A tryptophan on a short helix, next to a glutamate and flanked by loops, marks this site on a PemK/MazF family toxin from a type II toxin-antitoxin system of unclassified Candidatus Riflebacteria. The binder is a nanobody. All structures and outcomes here are computed predictions, and none has been tested in the laboratory.

Target sequence: MTRIKRGSVVLVEVVFSSGFGAKLRPALVISTSEYNKNRGEVIVSGITSNTKQLHDGDTVISEWEKAGLKVPSLATAILQTVKKDRIQKCLGQIDELDFARIEKNISAVIGFSIADKK

Starting nanobody: EVQLVESGGGLVQPGGSLRLSCAASDYLSSFAWVGWYRQAPGKGREFVAAIFRSGRTGYADSVKGRFTISRDNSKNTVYLQMNSLRAEDTAVYYCAAVLRSRPSRIYWGQGTQVTVSS

Predicted starting complex, target first:
């Protein structure tokens, strides 16, 4: 049994806007261990394989294969709070250096000040 | 600036083989990974294969068992051996790479045409 934690790369069930059918989408858990432990939800950043164009807050995941992704991917600044029962599978863990870059890029979009030590 | 130059494309019969080369302007150790995408007429660019700095490899499901990615570090060159070629492998093949130290974008070559036709 794989435990979901900050830095986990997961497949999240997303229901189509039509209300019929569902798709599994990769996402990165960014909420802290304490948040995840004490709530029925986690906060995730969306992951996309559309690497042709980078938008503000996007981060290239350099170690995508070790993270359990099958193709080169970007972490986005598209954040969602999702219930744990929407998480269907844990694919792996994000590389530490990739995560530091993702945190910095998301923080810039949200307008938070974060120390530059990583 | 990183430059990637592809070669080895051409016309081949179904069931045939080709080897593509991607010469990099930097040492291969400068990249987190180097790999190949392809784009068929009227379609989006899709991932084919990658080789990581560690030597690990990843393949799209559609090419597993038929294509092999490899490298020669002394020549700063990555190869794609394509065997058992099919009509659906017809595409422009692009070399792609991400820098290890600054993985802020994906670098692309100009592409080489592969045509599988009887």
């Amino acid at each position: 049994m794989t435990r979901i934690k900050r830095g986990s790369v997961v497949l999240v069930e997303v229901v189509f806007s039509s209300g019929f059918g569902a798709k599994l989408r990769p996402a990165l858990v960014i909420s802290t261990s304490e948040y995840n432990k004490n709530r029925g939800e986690v906060i995730v950043s969306g992951i996309t394989s559309n690497t042709k164009q980078l938008h503000d807050g996007d981060t290239v995941i350099s170690e995508w294969e070790k993270a359990g992704l099958k193709v080169p991917s970007l972490a986005t600044a598209i954040l969602q709070t999702v219930k744990k029962d929407r998480i269907q599978k844990c694919l792996g863990q994000i590389d530490e250096l990739d995560f530091a870059r993702i945190e910095k890029n998301i923080s810039a979009v949200i307008g938070f000040s974060i120390a530059d030590k990583k | 600036e990183v430059q990637l130059v592809e070669s080895g494309g051409g016309l081949v019969q179904p069931g045939g083989s080709l080897r593509l080369s991607c010469a990099a302007s930097d040492y291969l150790s400068s990249f987190a990974w180097v790999g190949w995408y392809r784009q068929a007429p009227g379609k989006g660019r899709e991932f084919v294969a990658a080789i990581f700095r560690s030597g690990r490899t990843g393949y799209a499901d559609s090419v597993k068992g038929r294509f092999t990615i490899s490298r020669d570090n002394s020549k700063n060159t990555v190869y794609l051996q394509m065997n058992s070629l099919r009509a659906e492998d017809t595409a422009v093949y692009y070399c792609a790479a991400v820098l290890r130290s600054r993985p802020s974008r994906i670098y692309w070559g100009q592409g080489t045409q592969v045509t599988v036709s009887s």

Residues are numbered sequentially along each chain, without an antibody numbering scheme. In the starting model, target Trp64 is surrounded by the nanobody's Trp33 (CDR1), Phe47 (framework), Ala50 and Phe52 (both CDR2). The nanobody's Tyr37 hydrogen-bonds to target Thr51, its Arg56 forms a salt bridge with target Glu65, and its CDR3 lies against target Thr51, Val60, Ser62 and Arg101. Each mutant of the nanobody is made from, and compared with, the running best.

G58V, in CDR2, is expected to enhance affinity. Glycine makes no lasting contact, whereas valine rests against target Trp64 and Glu65, and the nanobody's Val98 also gains contact with target Ser62. The small branched side chain probably covers an exposed edge of the tryptophan. This mutant becomes the running best.

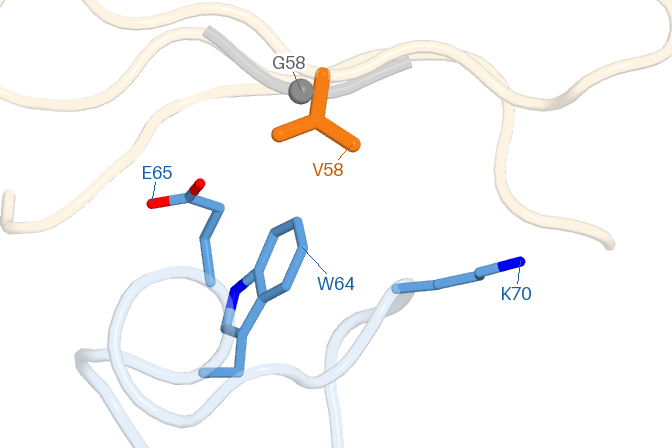
G58V near target Trp64, Glu65 and Lys70, with the old side chain in gray, the new one in orange and target residues in blue. In every panel, a dashed line is a polar contact in that particular model; the text goes by what most predictions agree on, which may be fewer bonds.

S104N, in CDR3, is predicted to be neutral. Serine and asparagine both only graze target Leu54 and Val60, so the longer amide finds no new partner. Serine stays.

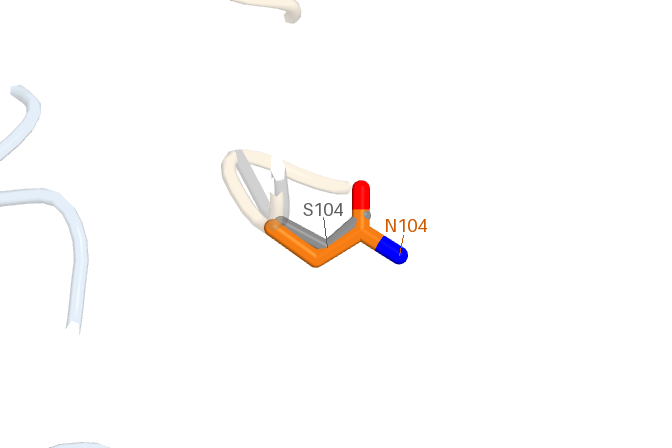
S104N, with no target residue near enough to be drawn.

With F52Y+R56L+I106F, predicted binding is greatly reduced. In the running best, Phe52 lies against target Trp64 and Glu65, Arg56 pairs with that glutamate, and Ile106 of CDR3 meets target Thr51. The mutant cannot be placed reliably on the target. It adds a hydroxyl, removes a charge and enlarges a side chain all at once, so no single cause can be assigned.

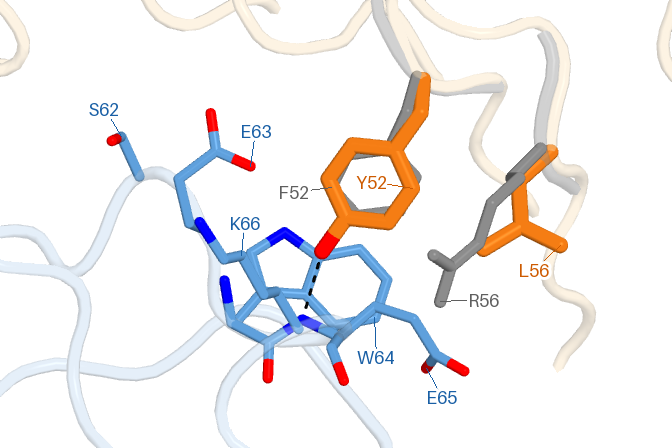
F52Y and R56L beside target Ser62, Glu63, Trp64, Glu65 and Lys66.

V98S, in CDR3, is predicted to be strongly deleterious. Valine sits against target Val60 and Ser62, which the smaller, polar serine hardly reaches. Lost nonpolar packing is the likely cost, and a new contact between the nanobody's Arg45 and target Lys52 does not make up for it.

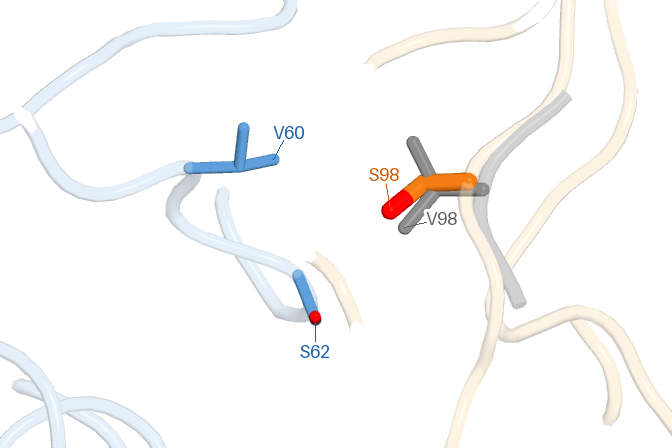
V98S with target Val60 and Ser62.

W33F is expected to reduce affinity. Phenylalanine keeps the tryptophan's contacts with target Trp64 and Pro72 and adds target Ser62, but the nanobody's Val98 and Pro103 both lose that serine. Its Arg56 gains a salt bridge to target Glu63 while coming close to the like charge of target Lys66. The smaller ring seems to shift the surrounding interface, and tryptophan is retained.

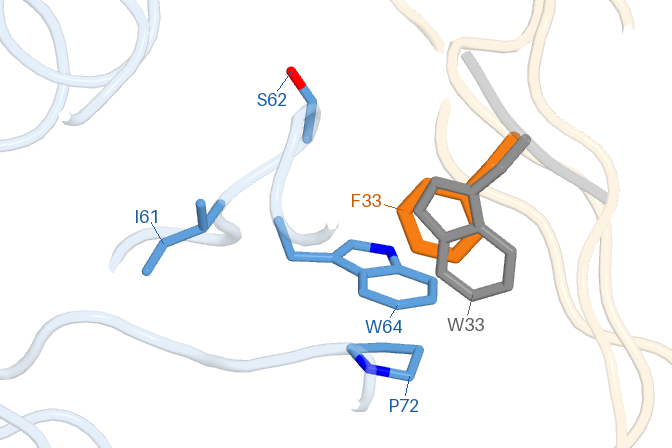
W33F among target Ile61, Ser62, Trp64 and Pro72.

For A50L, predicted binding is sharply reduced. The alanine methyl group lies directly against target Trp64, and with leucine no dependable complex is modelled. There is probably no room for a larger group, however well its nonpolar character suits an indole ring.

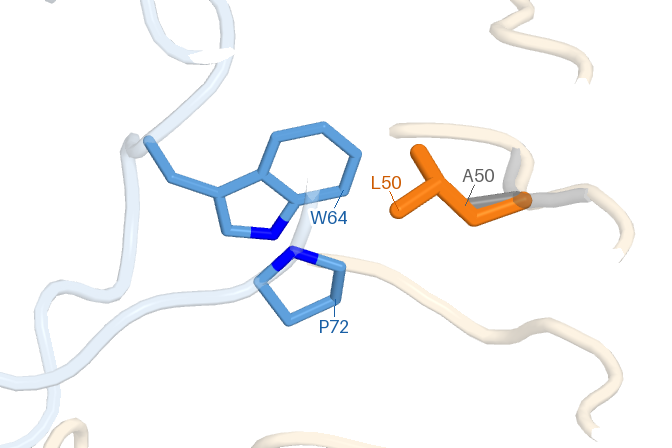
A50L laid onto the earlier design's pose, with target Trp64 and Pro72.

V98F is expected to reduce affinity greatly. Phenylalanine still contacts target Val60 and Ser62, but the nanobody's Pro103 loses Ser62, and its Arg45 again meets target Lys52. Together with the serine mutant, this suggests that position 98 needs both a nonpolar surface and roughly the size of valine.

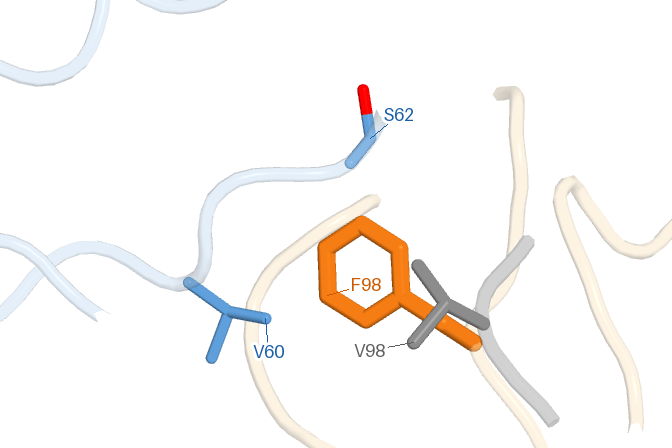
V98F against target Val60 and Ser62.

R56K is predicted to be beneficial. Arginine both rests on target Glu65 and forms a salt bridge with it, while lysine keeps only the packing. The positive charge remains near the acidic residue, but the contacts do not explain the gain. Lys56 joins Val58 in the running best.

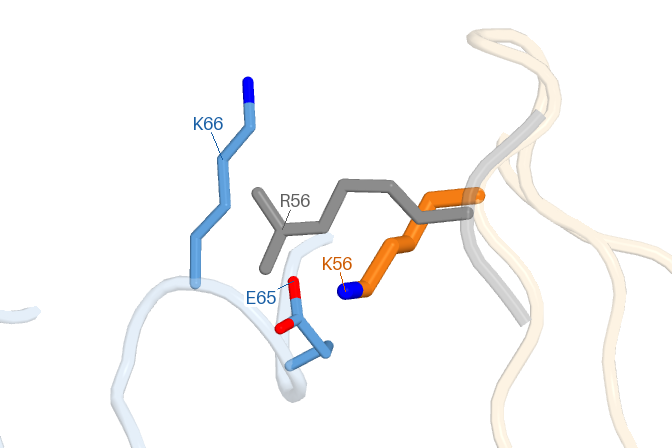
R56K next to target Glu65 and Lys66.

F52H is predicted to be highly deleterious. Phenylalanine covers target Trp64 and Glu65, and the histidine mutant has no trustworthy placement. A smaller, more polar ring is probably a poor substitute against the tryptophan, even though it is aromatic.

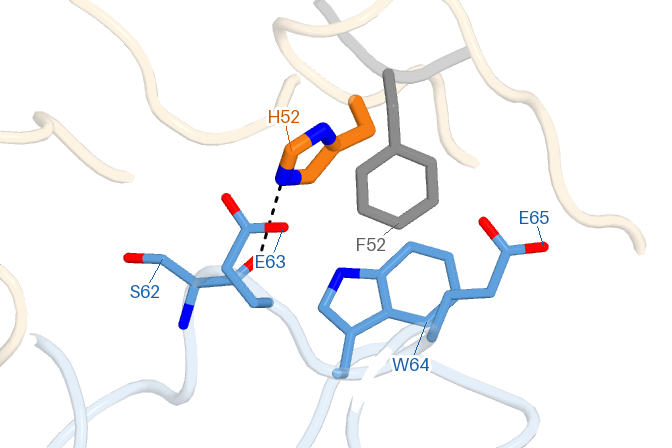
F52H beside target Ser62, Glu63, Trp64 and Glu65.

W33Y+F52Y+P103Y is expected to cause a large loss of affinity. The original Trp33 and Phe52 both contact target Trp64, while Pro103 in CDR3 meets target Ser62 and Arg101. With tyrosine at all three positions, the binding geometry becomes uncertain. Changed ring shapes, added hydroxyls and loss of the proline's backbone constraint could each contribute.

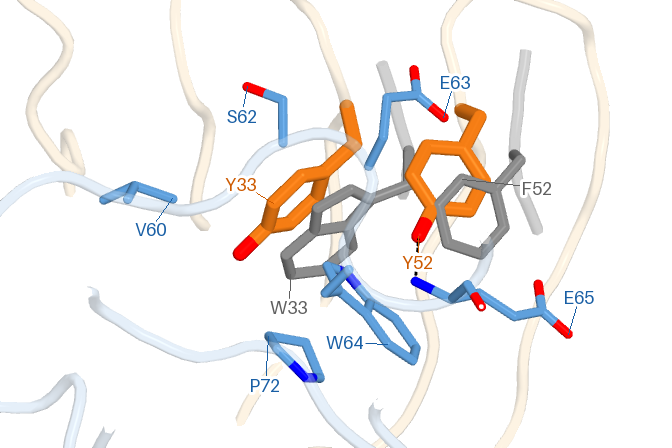
F52Y and W33Y with target Val60, Ser62, Glu63, Trp64, Glu65 and Pro72.

When S104N is made again, now alongside Lys56, predicted binding is unchanged. Either side chain merely brushes target Leu54 and Val60, and the running best keeps its serine.

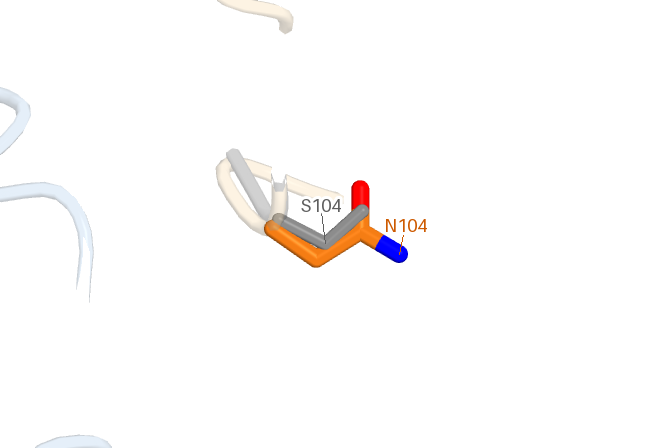
S104N in the Lys56 background, with no target residue within drawing range.

V58N is predicted to be strongly deleterious. Asparagine still reaches target Trp64 but loses valine's contact with Glu65. The two side chains are similar in size, so the likely problem is a polar amide placed where a hydrocarbon surface fits.

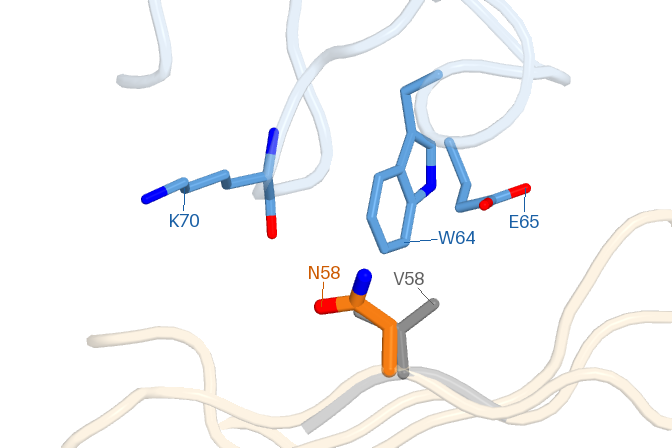
V58N near target Trp64, Glu65 and Lys70.

With W33K, predicted binding is much reduced. The broad indole spans target Trp64 and Pro72, whereas the lysine mutant yields no convincing complex. A flexible, charged chain presumably cannot cover these nonpolar rings. Phenylalanine cost less here, consistent with a need for a large aromatic face.

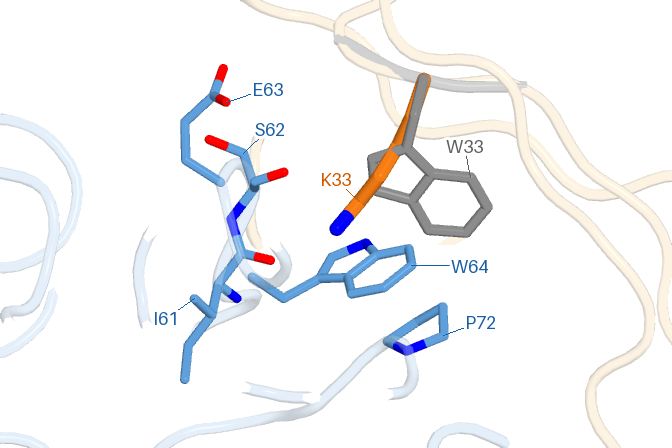
W33K laid onto the earlier design's pose, with target Ile61, Ser62, Glu63, Trp64 and Pro72.

K56Y is expected to reduce affinity severely. Lysine lies along target Glu65, and with tyrosine the nanobody has no well-defined position. Since arginine and lysine both support a modelled complex, a flexible, positive side chain seems to suit this acidic spot better than a rigid, neutral ring.

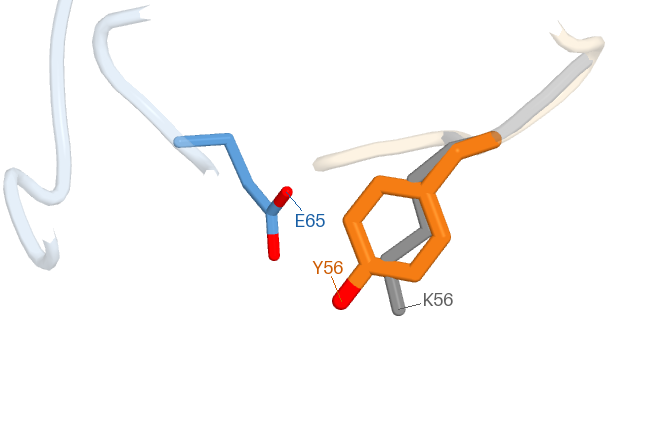
K56Y laid onto the earlier design's pose, with target Glu65.

A32T+V98S+I106T is predicted to be highly deleterious. Ala32 in CDR1 only skims target Ser62 and Glu63, while Val98 contacts target Val60 and Ser62, and Ile106 contacts target Thr51. No reliable arrangement emerges once all three are polar. V98S was very costly alone and may account for the result, which leaves the two threonines unjudged.

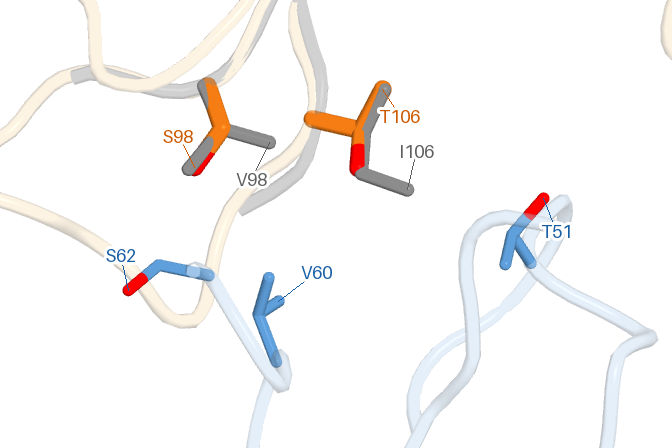
V98S and I106T laid onto the earlier design's pose, with target Thr51, Val60 and Ser62.

For F52Y+V58I+S104R, predicted binding is greatly reduced. Phe52 and Val58 share target Trp64 and Glu65, and Ser104 sits at the fringe near target Leu54 and Val60. The mutant's contacts cannot be modelled with confidence. Every mutant containing F52Y so far has fared this way, which casts suspicion on the hydroxyl, but that mutation has not been isolated.

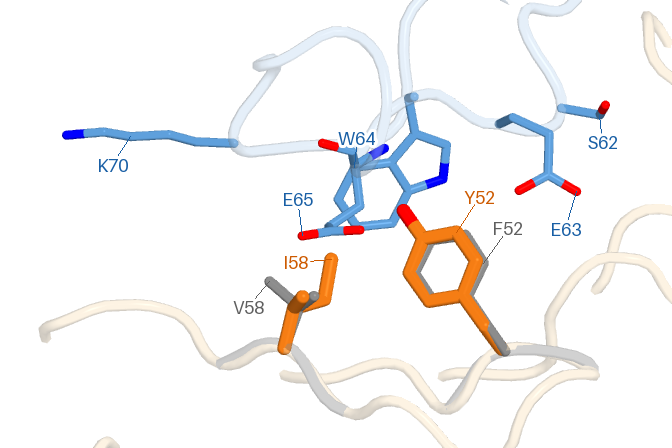
F52Y and V58I with target Ser62, Glu63, Trp64, Glu65 and Lys70.

V34T+R102G+S104N is expected to enhance affinity. Neither position 34 in CDR1 nor position 102 in CDR3 holds a lasting target contact before or after. Asn104, however, now hydrogen-bonds to the backbone of target Asp58 and Val60. The nanobody's Ala32 gains target Ser62 and its Ile106 gains target Val60, while its Pro103 leaves target Ser62 and Arg101.

S104N alone was neutral, so the gain appears to need at least one of the other mutations. Glycine may let CDR3 settle where the amide can reach the target backbone, although a role for Thr34 cannot be excluded. All three mutations enter the running best.

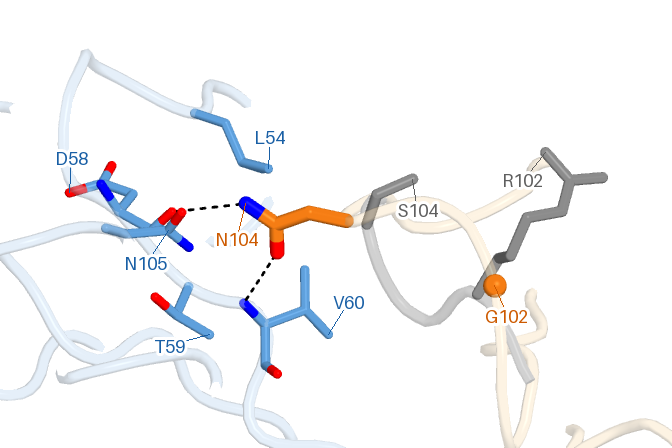
S104N and R102G near target Leu54, Asp58, Thr59, Val60 and Asn105.

V58A+R100A+N104S is predicted to be deleterious. Ala58 keeps target Trp64 but loses Glu65, and Ser104 keeps the hydrogen bond to target Val60 but loses that to Asp58. In CDR3, Ala100 makes a backbone hydrogen bond to target Arg101, which the arginine scarcely touched, and the nanobody's Lys56 gains a salt bridge to target Glu65. The losses plausibly outweigh these gains, though their shares cannot be separated, and the mutant is set aside.

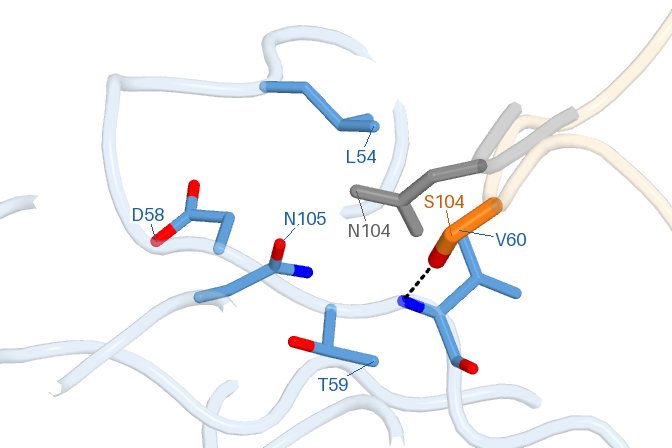
N104S with target Leu54, Asp58, Thr59, Val60 and Asn105.

The overall best design carries V34T+R56K+G58V+R102G+S104N. Its interface is modelled with confidence, and its predicted binding is greatly improved over the start.

Final nanobody: EVQLVESGGGLVQPGGSLRLSCAASDYLSSFAWTGWYRQAPGKGREFVAAIFRSGKTVYADSVKGRFTISRDNSKNTVYLQMNSLRAEDTAVYYCAAVLRSGPNRIYWGQGTQVTVSS

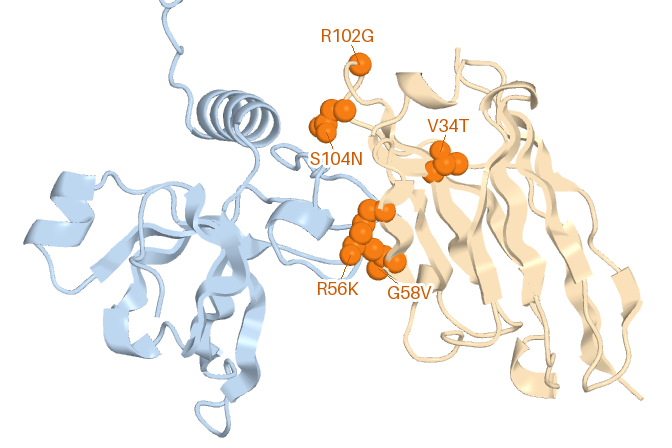
The final complex, with the target in pale blue, the nanobody in pale orange and side chains that differ from the start as orange spheres.

The predictions favor a close-fitting, nonpolar enclosure for target Trp64. On the nanobody, that means tryptophan at 33, phenylalanine at 52, a small alanine at 50 and valine at 58. Framework Phe47 and Tyr37, neither of which was varied, add packing on target Pro72, with Tyr37 also hydrogen-bonding to target Thr51. Beside target Glu65, nanobody position 56 does best with lysine, and a modelled salt bridge there is no guarantee of a better design.

Along the target loop around Val60, the predictions favor valine at nanobody position 98, with Ile106 packing nearby. Asparagine at 104 can bond to the target backbone, but its advantage appears only in the company of Thr34 and Gly102. The changes to avoid in the nanobody are extra bulk at 50 or 98, polar or charged replacements at 33, 52, 58 or 98, a smaller ring at 33 and an aromatic ring at 56.